Side-chain replacements in a minibinder against an arachnid Spaetzle domain-containing protein

Target, a Spaetzle domain-containing protein from Arachnida: MRVENLYLMSLLVIGVYCRALDARPKGHKKQRINTDLHQSSPRKRTPLVSECCPSVTEIIRPQGGISKSGRIFELYRDHNSTQSFYQTSCTQGTEGKPCRYVRANSTCVQRYSYTYALVREFDSNAQWRLDYIRIRSGCTCDVTVGPSRKRKRRGRKGRRTFTSDNKGSIPIE

Starting binder, 63 residues: MSLKDRVEEVIDDLEPKNAREARRIIREYGGDEEKLAKAVKKMIKEMKLSPDDIDLLLNALLQ

Structure prediction before any mutation:
């Protein structure tokens, strides 16, 4: 590890990442400000790489699904065969909240994508066919820029009322 | 796990009006899994739920 030490340290990807495994951000970093600034323990300086919107990726085996147009599907399954998908969801309590470590106004947003699955209309005897279903595909940070973002977006006349700002603000009761 | 239990697990994640309806059908049909399943299907098909609420109830129902 001689000369490459410098790069490995600067990339923090290798030896430091191994330490991060036992880092304990236990999911609650006090981003309440200065707390982070004063790490007194120089030794455990793992490079802190953390997500602004924490997410979890898992393999799911859903039995139902929803199309782009809102149609409700049942997914084909038999005891030899189950349809599996990678899904990336915002962790519990993250969606709709301000992004971690971001000073500007911001909101974590659950993203979706569509993938083919063997499906049929929910609660029917229709034939099985391939169609798209909605899958959670990431949790990303939307940062508010500028004081009048509202206008410039979306047709004002085509203005929809629903959470134009994505619910960035609040759930209606 | 019973259908009642599976629906109860997702109730707090539903939109308030849908959570109220889910609680109502559990009160009325929670002792009869066939009737509860029928009521949940009806809820999914008729109440114009958000996609997220549909996902929650479908997963509970079809499990």
């Amino acid at each position: 590890m001689r000369v490459e030490n410098l790069y490995l340290m600067s990339l923090l990807v290798i030896g430091v990442y191994c330490r991060a495994l036992d880092a304990r951000p236990k999911g609650h970093k006090k981003q309440r400000i200065n707390t982070d600034l004063h790490q007194s323990s120089p030794r455990k300086r793992t490079p802190l790489v953390s997500e602004c919107c924490p997410s979890v990726t898992e393999i799911i085996r859903p039995q139902g699904g929803i199309s782009k147009s809102g149609r409700i599907f049942e997914l084909y399954r038999d005891h030899n065969s189950t349809q599996s998908f990678y899904q990336t969801s915002c962790t519990q309590g993250t969606e709709g909240k301000p992004c971690r470590y971001v000073r500007a106004n911001s909101t974590c947003v659950q993203r979706y994508s569509y993938t083919y699955a063997l499906v049929r209309e929910f609660d029917s005897n229709a034939q099985w066919r391939l169609d798209y279903i909605r899958i959670r595909s990431g949790c990303t940070c939307d940062v508010t820029v500028g004081p009048s973002r509202k206008r410039k977006r979306r047709g004002r006349k085509g203005r929809r009322t629903f959470t134009s700002d994505n619910k960035g603000s609040i759930p209606i009761e | 796990m019973s259908l009642k239990d599976r629906v109860e697990e997702v109730i707090d994640d539903l939109e308030p009006k849908n959570a109220r309806e889910a609680r109502r059908i559990i009160r009325e049909y929670g002792g009869d899994e066939e009737k509860l399943a029928k009521a949940v299907k009806k809820m999914i098909k008729e109440m114009k739920l958000s996609p997220d609420d549909i996902d929650l109830l479908l997963n509970a129902l079809l499990q």

All structures and outcomes here are computed rather than measured, with the effect of each replacement inferred from the modelled interface.

1. The first candidate carries L58→F in binder helix 4, where the leucine rests against target G64, I72 and F122. The result is a large predicted loss, and the binder cannot be placed with confidence. A rigid aromatic ring is probably too bulky for this space beside the target backbone.

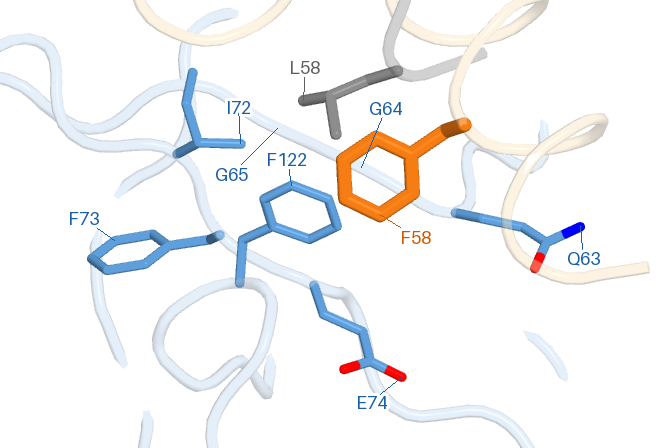
L58→F near target G64, I72 and F122, with the old side chain gray, the new one orange and target residues blue. Here and below, any dashes link polar atoms that lie close in one sampled model; the text counts only contacts that most of the models share.

2. K41→Y in helix 3 is combined with L62→F in helix 4. K41 lies against target F122 and forms a salt bridge with D123, while L62 touches target F122 and Q63, hydrogen-bonding to the latter through its backbone. The pair is predicted to be very harmful. No reliable complex emerges. Losing the lysine's charge is a plausible cause, but the two effects cannot be separated.

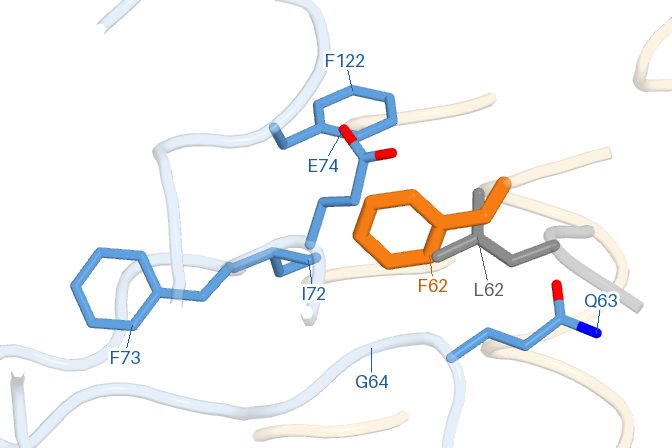
L62→F beside target Q63, E74 and F122.

3. L58→I changes the branching of the side chain that meets target G64, I72 and F122. This candidate outperforms the starting design in silico and becomes the baseline. The binder shifts, and I58 contacts target Q63, G64 and F122. Binder D55 gives up a salt bridge with target R134 to lie against P62 and hydrogen-bond to the backbone of Q63 and G64, while binder D52 moves away from the like-charged target E95. Isoleucine's shape may let the helix seat better.

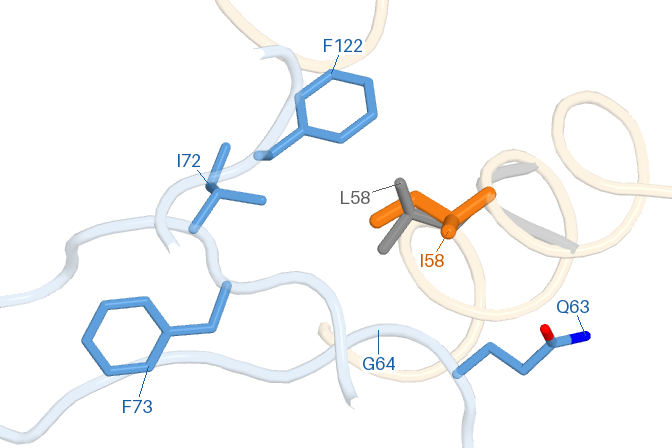
L58→I near target Q63, G64 and F122, with the old binder overlaid on the new pose.

4. P51→S alters a helix 4 proline that touches target I66, and Q63→D alters the binder's terminal loop residue, which only grazes target R77. Together they are expected to reduce affinity sharply. The binder moves, S51 hydrogen-bonds to target R134, and D63 finds no lasting partner. The new bond evidently does not compensate, although the contacts do not show which replacement is costly.

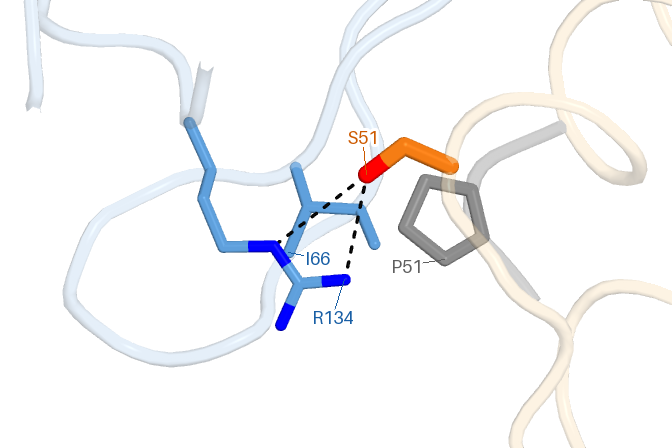
P51→S with target I66 and R134.

5. K41→Y is now paired with L62→I. In the baseline, K41 engages target F122 and D123, and L62 lies against target Q63 and E74. The candidate underperforms badly in silico, with no dependable binding position. Tyrosine cannot form the salt bridge with D123, and its presence in both this candidate and candidate 2 casts suspicion on it. Position 62 remains untested alone.

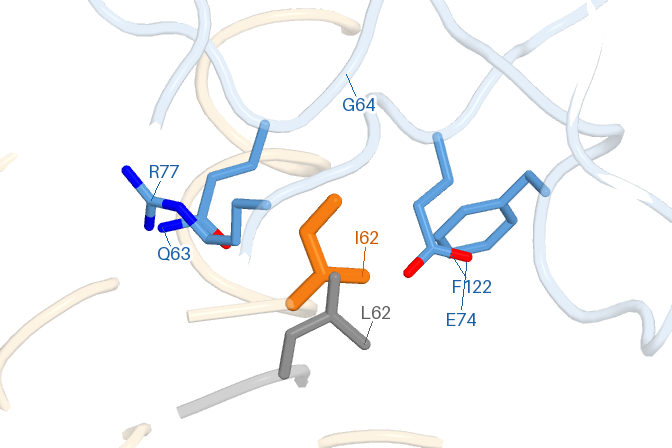
L62→I near target Q63, E74 and F122.

6. I44→M affects a helix 3 residue in contact with target I72 and F122. It comes with D55→S, at the aspartate that touches target P62 and bonds to the backbone of Q63 and G64. A large predicted loss follows. Both new residues keep the same partners; elsewhere, binder I54 reaches target G64 and binder L62 leaves target Q63. These small differences do not readily explain the drop.

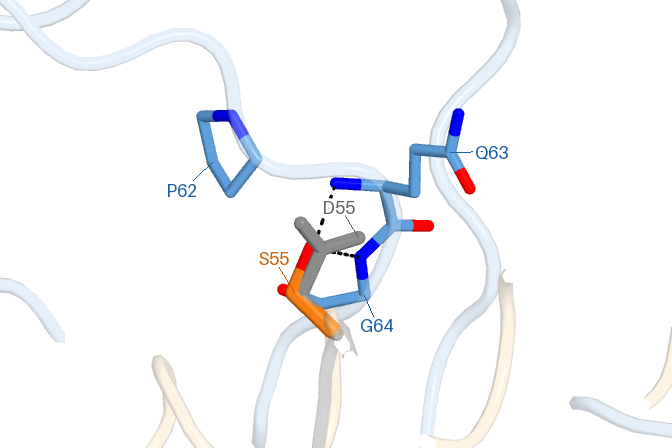
D55→S at target P62, Q63 and G64, with the old binder overlaid on the new pose.

7. This candidate combines K45→Q in helix 3 with L62→Y. K45 touches target F122 and forms a salt bridge with D123, and L62 meets target Q63 and E74. The combination is predicted to be harmless but no better, so the baseline stands. Q45 keeps only the F122 contact, Y62 lies against target E74 and F122, and binder N59 loses its hydrogen bond to target Q63. The charge at 45 appears dispensable here, unless the tyrosine offsets its removal.

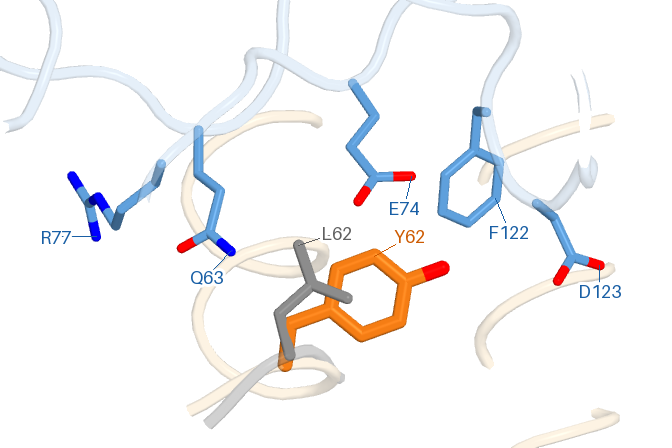
L62→Y among target Q63, E74 and F122.

8. N59→L replaces a helix 4 asparagine that rests on target Q63 and hydrogen-bonds to it. Affinity is expected to fall steeply, and the binder's placement becomes uncertain. Since candidate 7 tolerates losing that bond, the cause may be broader, such as a poor match between leucine and the polar glutamine.

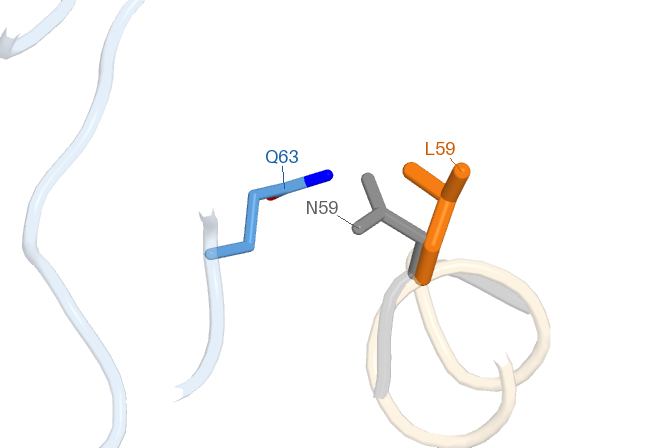
N59→L beside target Q63, with the variant overlaid on the earlier design's pose.

9. P51→D and I54→L both fall in helix 4, where P51 touches target I66 and I54 touches I66 and I72. The pair gives a large predicted gain and is carried forward. D51 forms a salt bridge with target R134, and L54 keeps both isoleucine contacts while adding target G65. Charge pairing and closer nonpolar packing may both contribute.

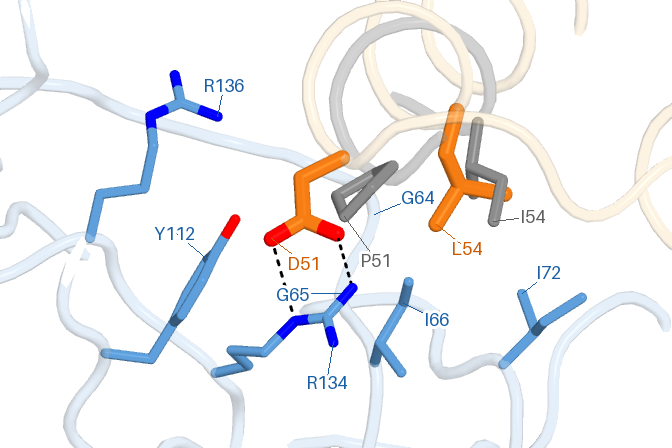
P51→D and I54→L near target G65, I66, I72 and R134.

10. K45→E reverses the charge of a residue that engages target F122 and D123, and D51→E lengthens the acid paired with target R134. The candidate is predicted to be strongly harmful. The binder shifts: E45 moves to target R71 and I72, while E51 keeps R134 and adds Y112 and a backbone hydrogen bond to R136. Despite other new contacts, binder K41 loses target D123 and binder I44 loses F122. Repulsion between E45 and D123 could be displacing helix 3, though neither replacement is isolated.

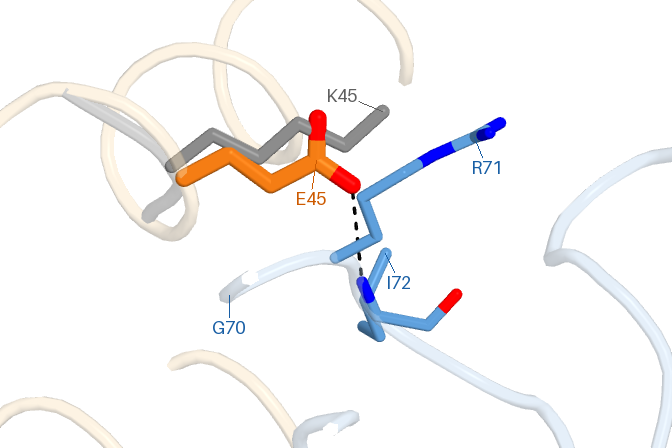
K45→E near target R71 and I72, with the old binder overlaid on the new pose.

11. N59→Q lengthens the amide that hydrogen-bonds to target Q63, and Q63→N shortens the binder's terminal residue, which has no stable partner. The pair is expected to enhance affinity and enters the baseline. Q59 still lies against target Q63, but the hydrogen bond now comes from binder N63; binder L54 loses target G65. Sharing the target glutamine between these amides may steady the end of the binder.

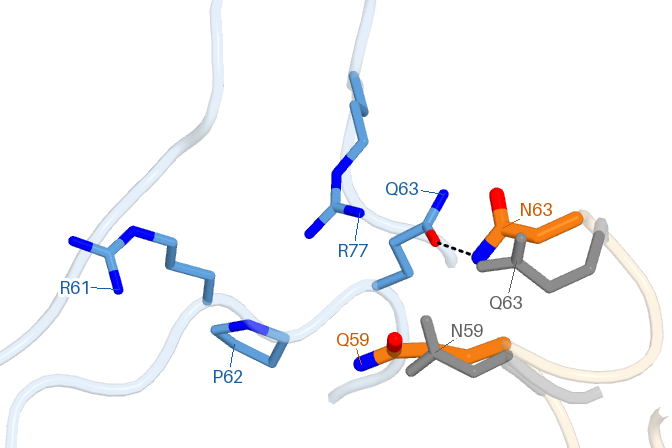
N59→Q and Q63→N with target P62, Q63 and R77.

12. D55→N removes the charge from the residue that touches target P62 and bonds to the backbone of Q63 and G64. There is essentially no predicted change, and the aspartate stays. N55 makes the same contacts, which suggests that this site needs hydrogen bonding more than charge.

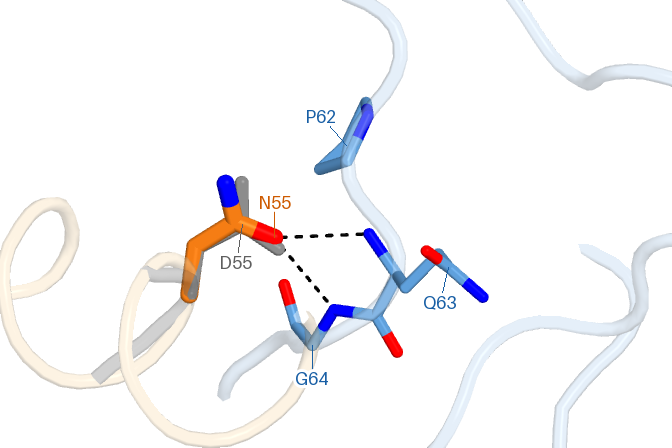
D55→N against target P62, Q63 and G64.

13. D51→Q puts a neutral amide in place of the acid paired with target R134. It underperforms the baseline in silico. Q51 hydrogen-bonds to target Q87 instead, apparently a poor exchange for the salt bridge. This single replacement supports a role for D51 in the predicted gain of candidate 9.

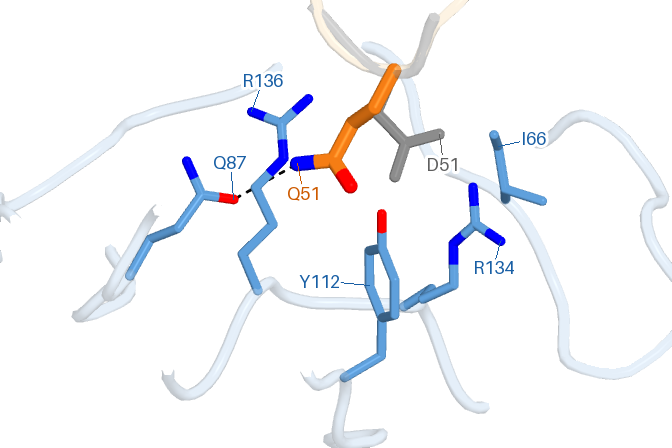
D51→Q near target Q87, R134 and R136.

14. K41→S shortens the helix 3 residue that lies on target F122 and pairs with D123. The predicted loss is large, and no trustworthy complex is obtained. Serine has neither the long hydrocarbon stem to cover the ring nor the charge to meet the aspartate. The result agrees with both K41→Y candidates and shows that a change here suffices to upset the modelled interface.

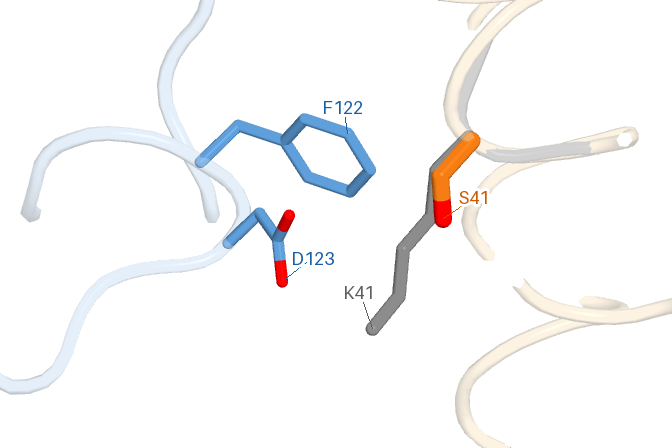
K41→S by target F122 and D123, with the variant overlaid on the earlier design's pose.

15. I44→W and Q59→Y introduce aromatic rings where I44 meets target I72 and F122 and Q59 meets target Q63. They are expected to reduce affinity greatly, and the binder has no well-defined position. Crowding at either site is plausible. Tyrosine also removes the amide at 59, as leucine does in candidate 8.

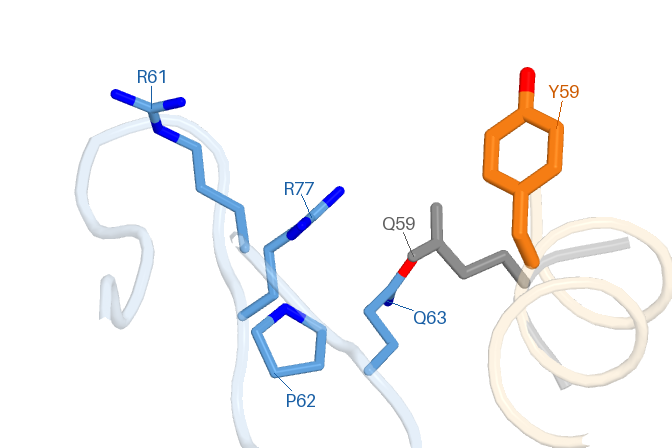
Q59→Y near target P62 and Q63, with the variant overlaid on the earlier design's pose.

16. K45→Y replaces a lysine that engages target F122 and D123, and N63→T replaces the asparagine bonded to target Q63. In silico, the candidate underperforms by a wide margin. Y45 lies against target I72 and F122, T63 has no consistent contact, and the binder shifts, losing the contact of L54 with target I72 and the bond from D55 to target G64. Given candidate 7, the ring's bulk or the missing terminal bond seems a likelier cause than the lost charge alone.

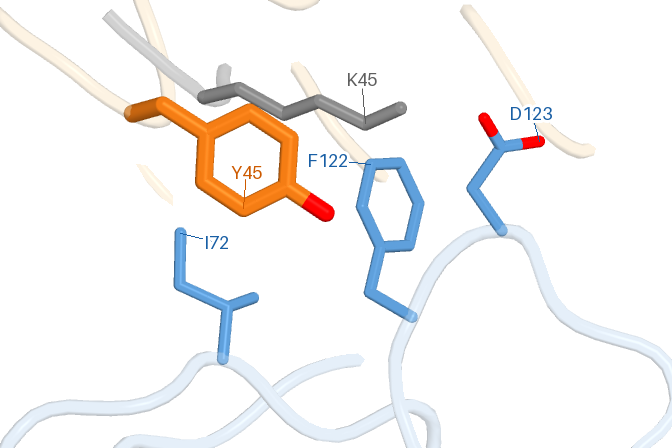
K45→Y with target I72, F122 and D123.

The best design is candidate 11, which carries P51→D, I54→L, L58→I, N59→Q and Q63→N. It far outperforms the starting binder in silico, and its interface is predicted with confidence.

Final binder: MSLKDRVEEVIDDLEPKNAREARRIIREYGGDEEKLAKAVKKMIKEMKLSDDDLDLLIQALLN

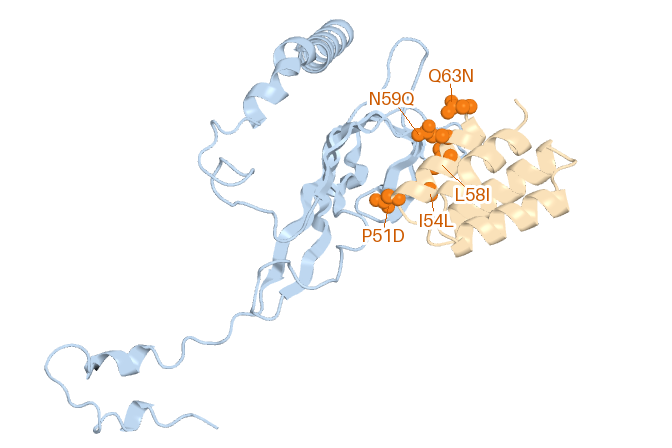
The final complex, with the target pale blue, the binder pale orange and side chains that differ from the start as orange spheres.

The predictions favor aliphatic side chains of moderate size over the target's nonpolar patch of I66, I72 and F122, supplied by binder I44, L54, I58 and L61. At 58, isoleucine is preferred to leucine, and phenylalanine is strongly disfavored. Charges flank this patch: binder K41 and K45 pair with target D123, and binder D51 and D52 with target R134 and R136. Lysine at 41 and aspartate at 51 have the clearest support, while 45 accepts glutamine when paired with tyrosine at 62.

Along target P62 to G64, the predictions favor aspartate or asparagine at binder 55 to bond with the backbone, amides at binder 59 and 63 to engage target Q63, and leucine at 62 against target Q63 and E74. They argue against removing the lysine at 41, neutralizing 51 or placing leucine at 59. Methionine or tryptophan at 44, glutamate or tyrosine at 45, and aspartate or threonine at 63 also look unfavorable, although each is seen only alongside another replacement.